Interviewer: The target is a YcfA family protein: MPAWKAIKWRELVIFLKEAGFEGPYSGGKHQYLVKGELKLTIPNPHEADISIGLLSKILKQAHISRDEWEKL

The starting design is a nanobody: EVQLVESGGGLVQPGGSLRLSCTTSTSISNFPLMGWYRQAPGKQRELVASILKGGSTIYADSMKGRFTISRDNARNTVFLEMNNLTTEDTAVYYCNAYVRIAPRRFEEYWGQGTQVTVSS

This is the structural model for those sequences.
Amino acid sequence: MPAWKAIKWRELVIFLKEAGFEGPYSGGKHQYLVKGELKLTIPNPHEADISIGLLSKILKQAHISRDEWEKL
Amino acid sequence: EVQLVESGGGLVQPGGSLRLSCTTSTSISNFPLMGWYRQAPGKQRELVASILKGGSTIYADSMKGRFTISRDNARNTVFLEMNNLTTEDTAVYYCNAYVRIAPRRFEEYWGQGTQVTVSS
């Protein structure tokens, strides 16, 4: 299995879209995506990586299992 | 190897409009993300707008309402329509593409840039 690592903001958005989320949409100081009634908040675009810790929180809120994430 | 060629830059008066084009050497229909960045002298490069494969768009807050990004897969081209330009929009504008090379890996490509100068 590939090792977990930080990813870029742009990559996070790509993977969330592949997981079935719609968006992103602007919410002012943050972006959000939707899947059904689920609204998922992510940071606004920037060049900094999304840390492993923040990624883990986002995926948990997105109801994306480790198995699903690794298949993306 | 993907090559990106920007065009459409130039000199324009404040309040004016320009449309930038970025044409690729390969099909863009499967590119997950393309976009426009800009860099003014002495400043860091900043996002202007991005567009995803499915058509969703992302804009930097300062560009909201003035700039429109679009893509034409049949012509392998991404556009940036810029309206109500001010001198603060003066910069080199770069096209950027993310290309998937493996299931979880991308390569990033940049064009050489096109100069936009807003001056009265």

How does it sit?

Designer: Mainly against a target helix. With each chain numbered sequentially, binder Leu33, Tyr37, Tyr98 and Glu108 surround target Arg10, while binder Phe106 rests on target Glu11, Ile14 and Phe15. The CDR2 loop reaches target Trp9, Val13 and Pro24, and CDR3 extends to the target's C-terminus. All structures and outcomes here are computed predictions, not laboratory measurements.

Interviewer: Is binding better after the binder mutation p.Arg104Gly, or not?

Designer: It's predicted to be worse. This CDR3 arginine lies against target Trp69 and Leu72 and hydrogen-bonds to the Trp69 backbone. With glycine, no reliable pose emerges. Losing the side chain may both remove an anchor and loosen the loop.

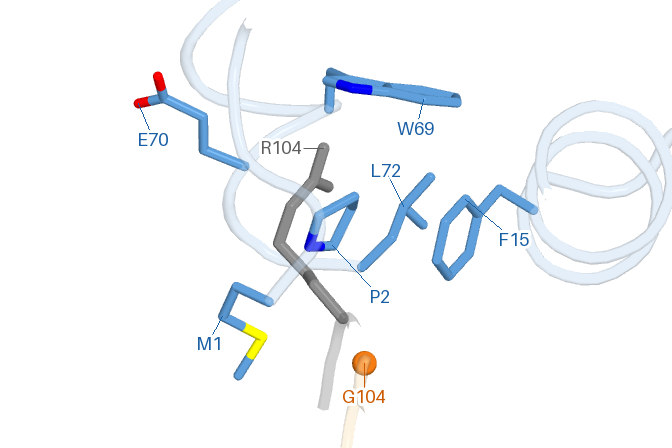
The p.Arg104Gly site, with the old side chain gray, the new residue orange and target residues, including Trp69 and Leu72, blue. Only one of the repeated predictions is pictured each time, with dashes for its possible hydrogen bonds; some don't hold up in repeat predictions, and the text doesn't count them.

Interviewer: Tell me whether p.Leu52Phe leaves binding better or worse than the running best.

Designer: Better, in the prediction, so it carries forward. In CDR2, leucine touches only target Val13, whereas phenylalanine also reaches Ile14, Lys17 and Pro24. The larger ring probably fills that patch more fully. Elsewhere, binder Arg104 gains contact with target Phe15, and binder Leu47 leaves target Pro45.

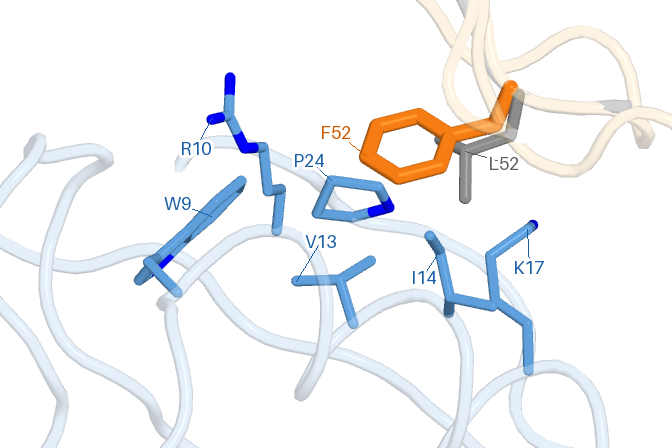
The p.Leu52Phe site with target Val13, Ile14, Lys17 and Pro24.

Interviewer: Is the p.Ile58Ser variant a stronger binder than the running best?

Designer: No, it's predicted weaker. This CDR2 isoleucine contacts target Trp9, Pro24 and Pro45. Serine keeps Trp9 and hydrogen-bonds to target Gln31, which in this setting apparently doesn't repay losing both prolines.

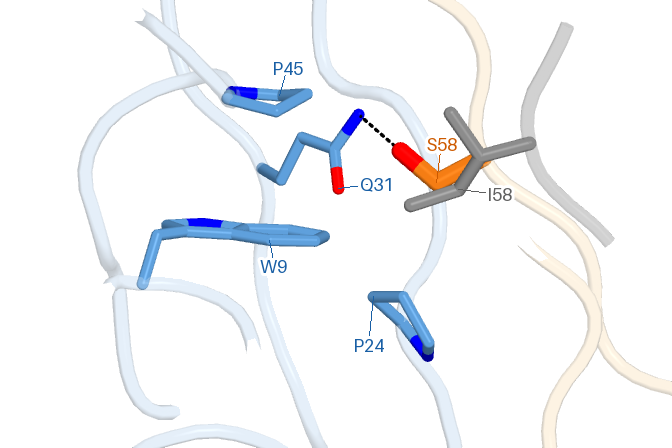
The p.Ile58Ser site with target Trp9, Pro24, Gln31 and Pro45.

Interviewer: Do p.Gly54Leu, p.Tyr98Phe, p.Arg104Tyr and p.Phe106Leu together undermine what the running best does well?

Designer: Yes, predicted binding is far worse. Binder Gly54 has no consistent target contact, but the other three residues hold CDR3 against the target's helix and C-terminus. The variant can't be placed with confidence, and no single mutation can be blamed.

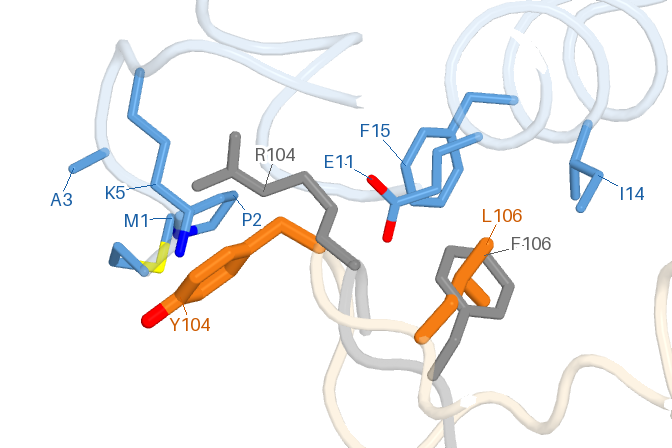
The p.Arg104Tyr and p.Phe106Leu sites with target Met1, Glu11, Ile14 and Phe15.

Interviewer: Could p.Tyr98Asp give the binder a tighter hold?

Designer: No, a looser hold is expected. The CDR3 tyrosine lies across target Arg10 and Glu11. Aspartate forms a salt bridge with Arg10 but loses Glu11. Here the charge pair seems worth less than the ring's broad surface.

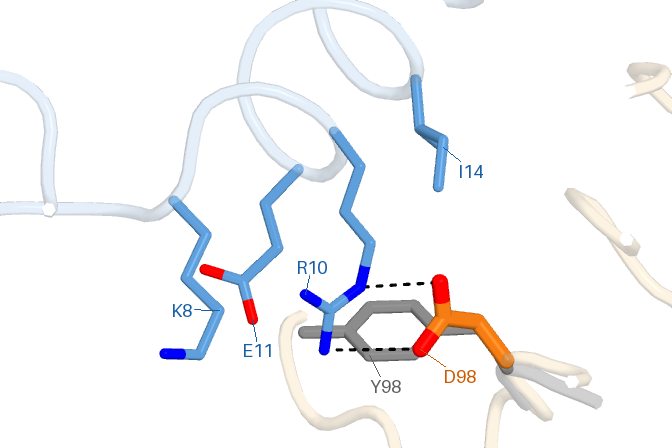
The p.Tyr98Asp site with target Arg10 and Glu11.

Interviewer: Is binding better after p.Arg104Asn, or not?

Designer: Not better; the prediction is about unchanged, so arginine stays. In the running best it touches target Phe15, Trp69 and Leu72 and pairs with Glu70. Asparagine instead hydrogen-bonds to the backbone of target Met1, while binder Arg100 bonds to that of target Leu72. These replacements may offset the loss.

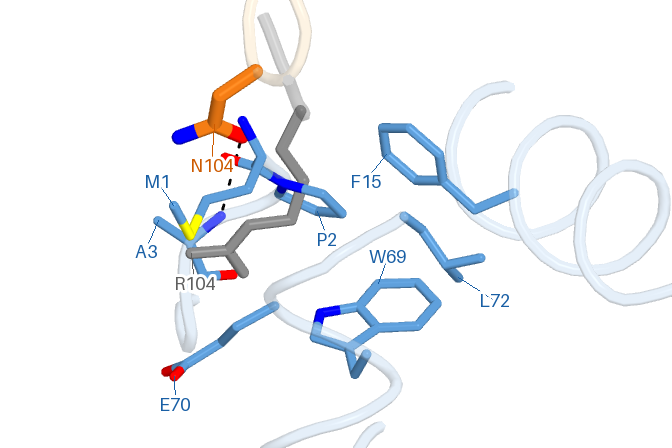
The p.Arg104Asn site with target Met1, Trp69, Glu70 and Leu72.

Interviewer: Does p.Tyr98His leave binding better or worse?

Designer: Worse, as modelled. Histidine only grazes target Arg10 and Glu11, where tyrosine sits snugly. Binder Glu108 gains a salt bridge to target Lys8, but the smaller, more polar ring probably covers too little.

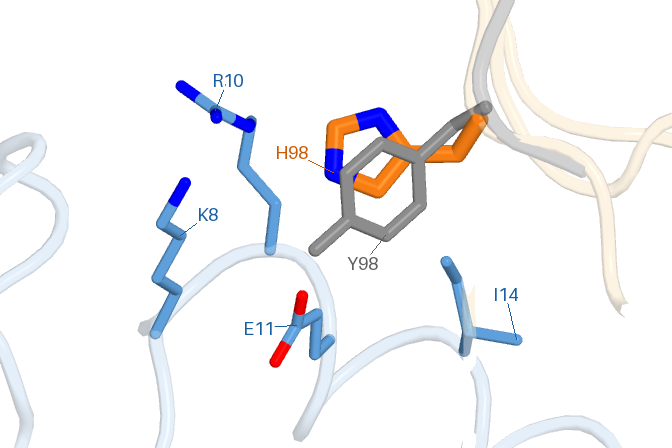
The p.Tyr98His site with target Lys8, Arg10 and Glu11.

Interviewer: Is the p.Tyr98Arg variant stronger than the running best?

Designer: No, it's computed to be weaker. Arginine trades the ring's packing for a salt bridge with target Glu11, but also brings positive charge close to target Arg10. Repulsion plausibly undercuts the attraction.

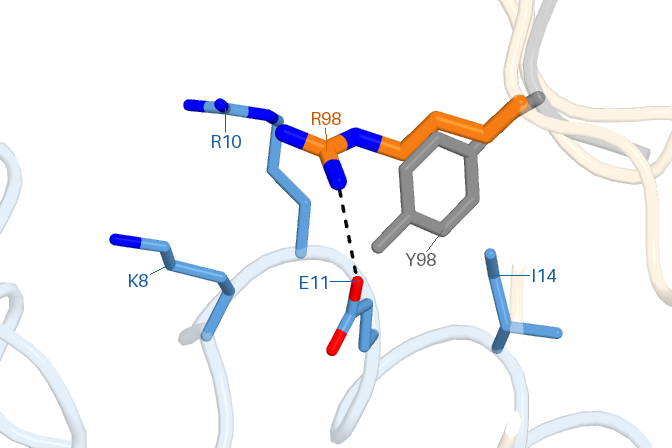
The p.Tyr98Arg site with target Arg10 and Glu11.

Interviewer: Do p.Leu33Ile, p.Phe52Gln, p.Ser56Thr and p.Arg100Gln undermine the running best?

Designer: Yes, severely, in the prediction. Beforehand, binder Leu33 and Phe52 cover the target helix, binder Ser56 bonds to the target's Gly23 backbone, and binder Arg100 pairs with target Glu18. Afterward there is no dependable pose, so the contacts can't say which change matters.

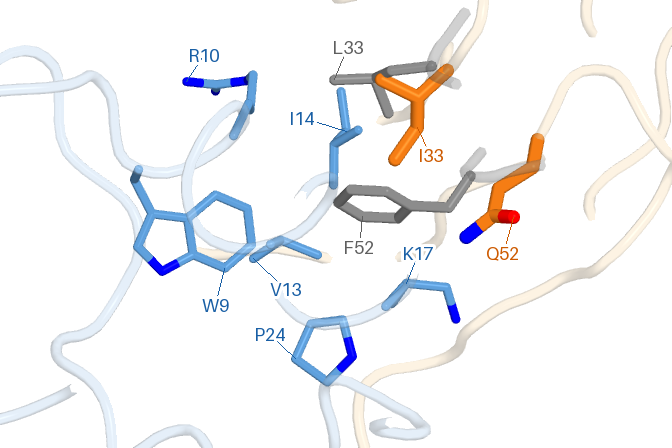
The p.Phe52Gln and p.Leu33Ile sites with target Arg10, Val13, Ile14 and Pro24.

Interviewer: Could p.Phe52Val, p.Ser56Ala, p.Tyr98Arg and p.Arg104Glu tighten the hold?

Designer: No, the modelled hold is looser, and the binder sits differently. Its residues 52 and 56 shift toward target Glu18, and its Arg98 pairs with target Glu11. Binder residue 104 leaves the C-terminus for target Ile7 and Ile52. The rearrangement obscures each mutation's effect.

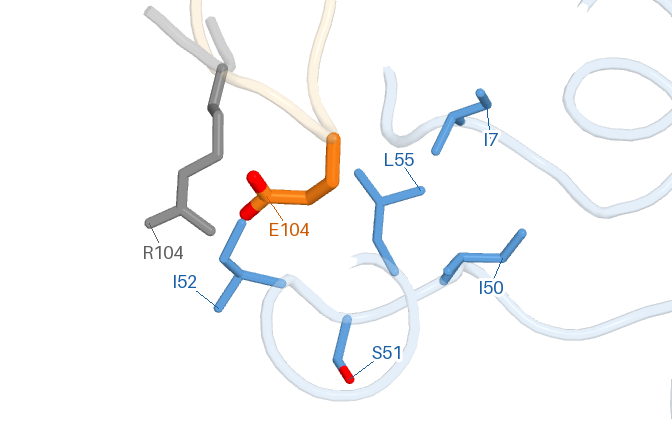
The p.Arg104Glu site with target Ile7 and Ile52, the old binder laid onto the new pose.

Interviewer: Is binding better after p.Ile58Val, p.Tyr98Asp, p.Arg100Pro and p.Arg104Lys, or not?

Designer: It's predicted to be far worse, with no trustworthy placement. The original residues span the site, from target Trp9 through Arg10 and Glu18 to Leu72. Proline can't form the Glu18 salt bridge and might distort CDR3, but this trial doesn't isolate it.

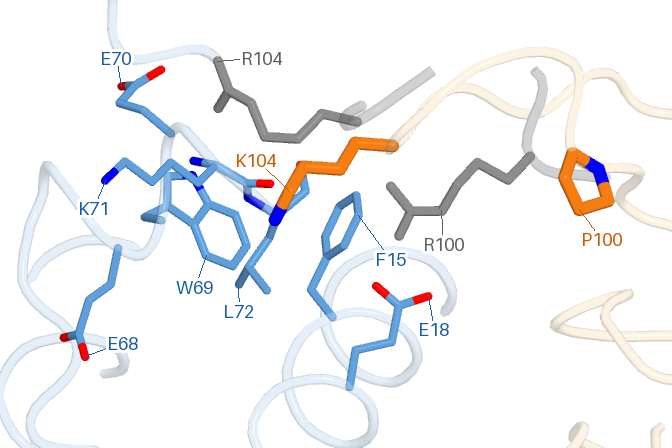
The p.Arg104Lys and p.Arg100Pro sites with target Glu18, Trp69 and Leu72, the variant laid onto the earlier pose.

Interviewer: Tell me whether p.Tyr98Phe leaves binding better or worse.

Designer: Neither; predicted binding is about equal, and tyrosine stays. Phenylalanine keeps target Arg10 and Glu11 and adds Ile14. Set beside the other single mutations here, this suggests the six-membered ring matters more than its hydroxyl.

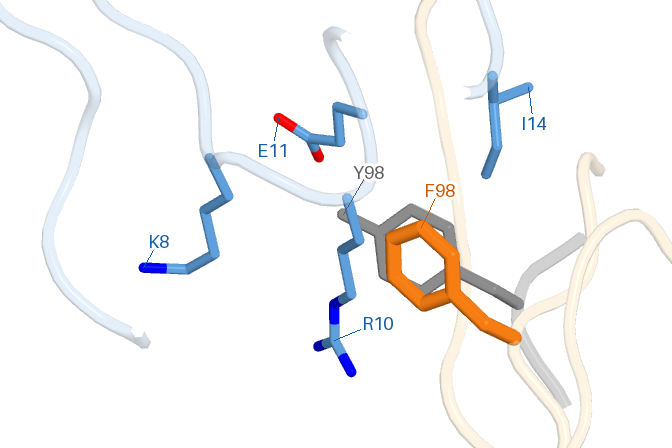
The p.Tyr98Phe site with target Arg10, Glu11 and Ile14.

Interviewer: Is the p.Arg104Leu variant a stronger binder?

Designer: No, it's expected to be weaker. Leucine still touches target Phe15 and Leu72, but gives up Trp69, the Glu70 salt bridge and the backbone hydrogen bond to Leu72. Hydrophobic contact alone seems insufficient there.

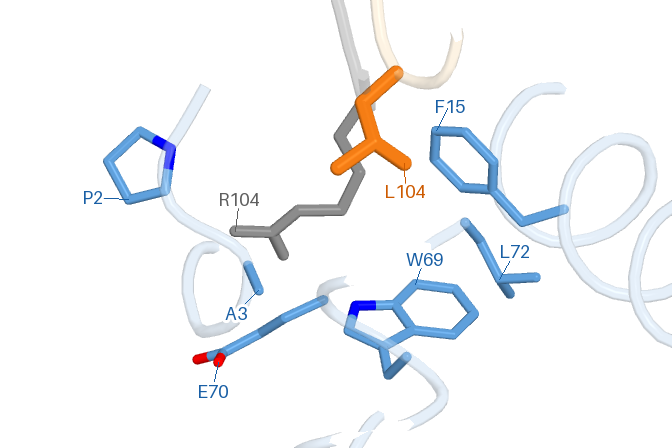
The p.Arg104Leu site with target Phe15, Trp69, Glu70 and Leu72.

Interviewer: Does p.Phe106Leu undermine what the running best does well?

Designer: No, it builds on it in the prediction, and joins Phe52 in the running best. Leucine meets the same target residues, Glu11, Ile14 and Phe15. Nearby, binder Pro103 gains target Lys71, and binder Arg100 swaps its salt bridge with target Glu18 for packing. A smaller side chain may let CDR3 settle, though the contacts don't clearly explain the gain.

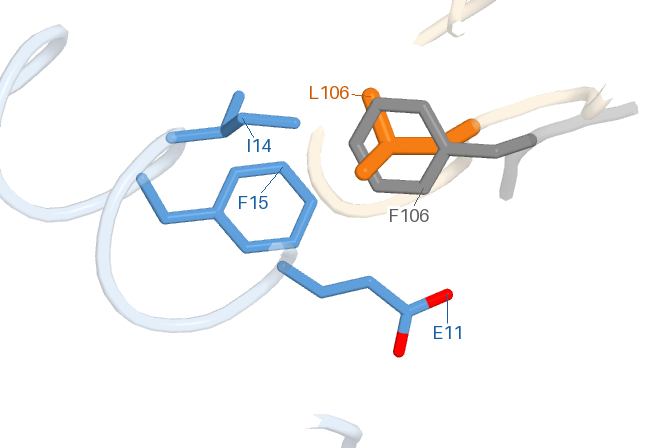
The p.Phe106Leu site with target Glu11, Ile14 and Phe15.

Interviewer: Could p.Ser56Tyr, p.Tyr98Met, p.Arg104Lys and p.Leu106Ile give a tighter hold?

Designer: No, a far looser one is predicted. Binder residue 56 exchanges its hydrogen bond to target Gly23 for contact with Tyr25, and methionine lacks the bond that binder Tyr98 now makes to target Arg10. The lysine and isoleucine keep their predecessors' contacts. The lost bonds may contribute, but the size of the drop isn't well explained.

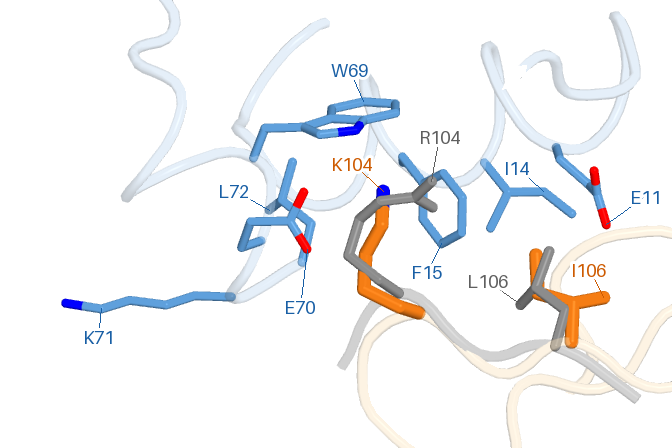
The p.Arg104Lys and p.Leu106Ile sites with target Ile14, Phe15, Trp69 and Leu72.

Interviewer: Is binding better after p.Arg104Phe, or not?

Designer: It's far worse, as computed. The ring touches target Phe15, Lys71 and Leu72, but loses arginine's contacts with Trp69 and Glu70 and the backbone bond to Leu72. As with leucine, a nonpolar side chain seems poorly matched to the polar groups at this helix end.

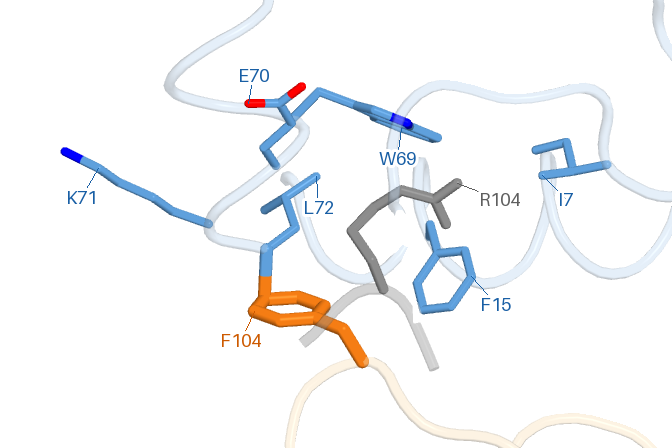
The p.Arg104Phe site with target Phe15, Trp69, Lys71 and Leu72.

Interviewer: Tell me whether p.Leu33Tyr, p.Ile58Ser, p.Tyr98Asp and p.Arg104Gln leave binding better or worse.

Designer: Better, by the prediction, and all four carry forward. Glutamine keeps the backbone bond to target Leu72 and adds hydrogen bonds to Trp69 and Leu72. In CDR1, binder Tyr33 covers target Arg10 and Ile14, as leucine does. Binder Asp98 forms a salt bridge with that arginine, and binder Ser58 again trades the target prolines for Gln31.

Both p.Ile58Ser and p.Tyr98Asp fare worse alone in an earlier background, so either context changes their effect or the other mutations outweigh them. Perhaps Tyr33 replaces the aromatic surface lost at 98, but no mutation can be credited separately.

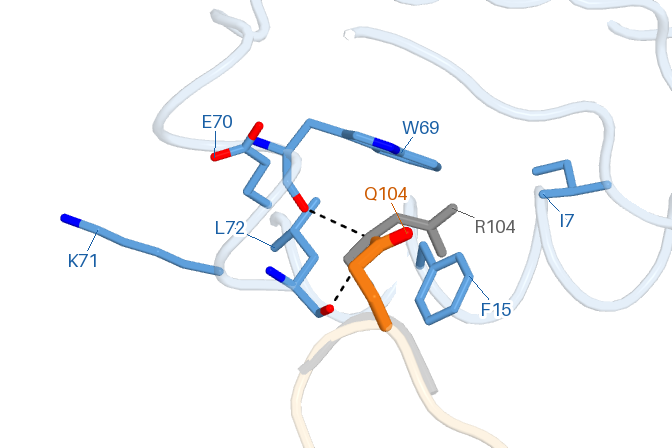
The p.Arg104Gln site with target Phe15, Trp69, Glu70 and Leu72.

Interviewer: Which design is best overall?

Designer: The one carrying p.Leu33Tyr, p.Leu52Phe, p.Ile58Ser, p.Tyr98Asp, p.Arg104Gln and p.Phe106Leu. It's predicted to bind far better than the start, with a confidently modelled interface: EVQLVESGGGLVQPGGSLRLSCTTSTSISNFPYMGWYRQAPGKQRELVASIFKGGSTSYADSMKGRFTISRDNARNTVFLEMNNLTTEDTAVYYCNADVRIAPQRLEEYWGQGTQVTVSS

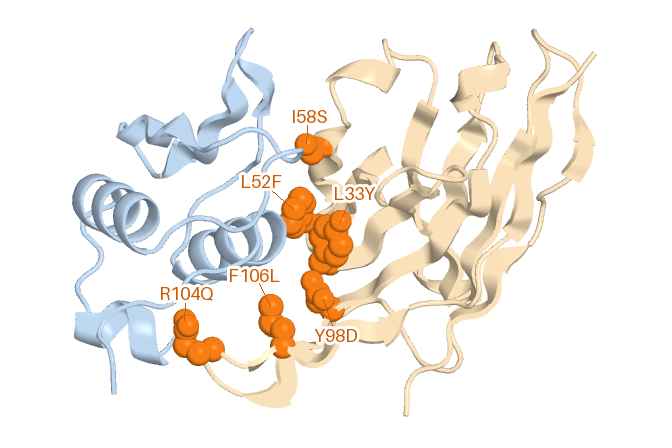
The whole final complex, with the target pale blue, the binder pale orange and side chains that differ from the start as orange spheres.

Interviewer: What does this target want from a binder?

Designer: The predictions favor well-fitted hydrophobic cover along the target helix: phenylalanine at binder 52 over target Val13 and its neighbors, and leucine at binder 106 against target Ile14 and Phe15. Each has support from a single mutation.

Around target Arg10, the best design keeps binder Tyr37 and Glu108 as polar partners. Binder 98 suits tyrosine or phenylalanine, with aspartate favored only in the final combination, alongside Tyr33, Ser58 and Gln104. That design also retains binder Ser56, bonded to the target's Gly23 backbone.

At binder 104, the predictions favor a hydrogen-bonding side chain: arginine, asparagine or, in combination, glutamine reaching target Trp69 and Leu72. They argue against glycine, leucine or phenylalanine there, against histidine or arginine at binder 98, and against trading packing at 58 or 98 for a polar contact as an isolated change.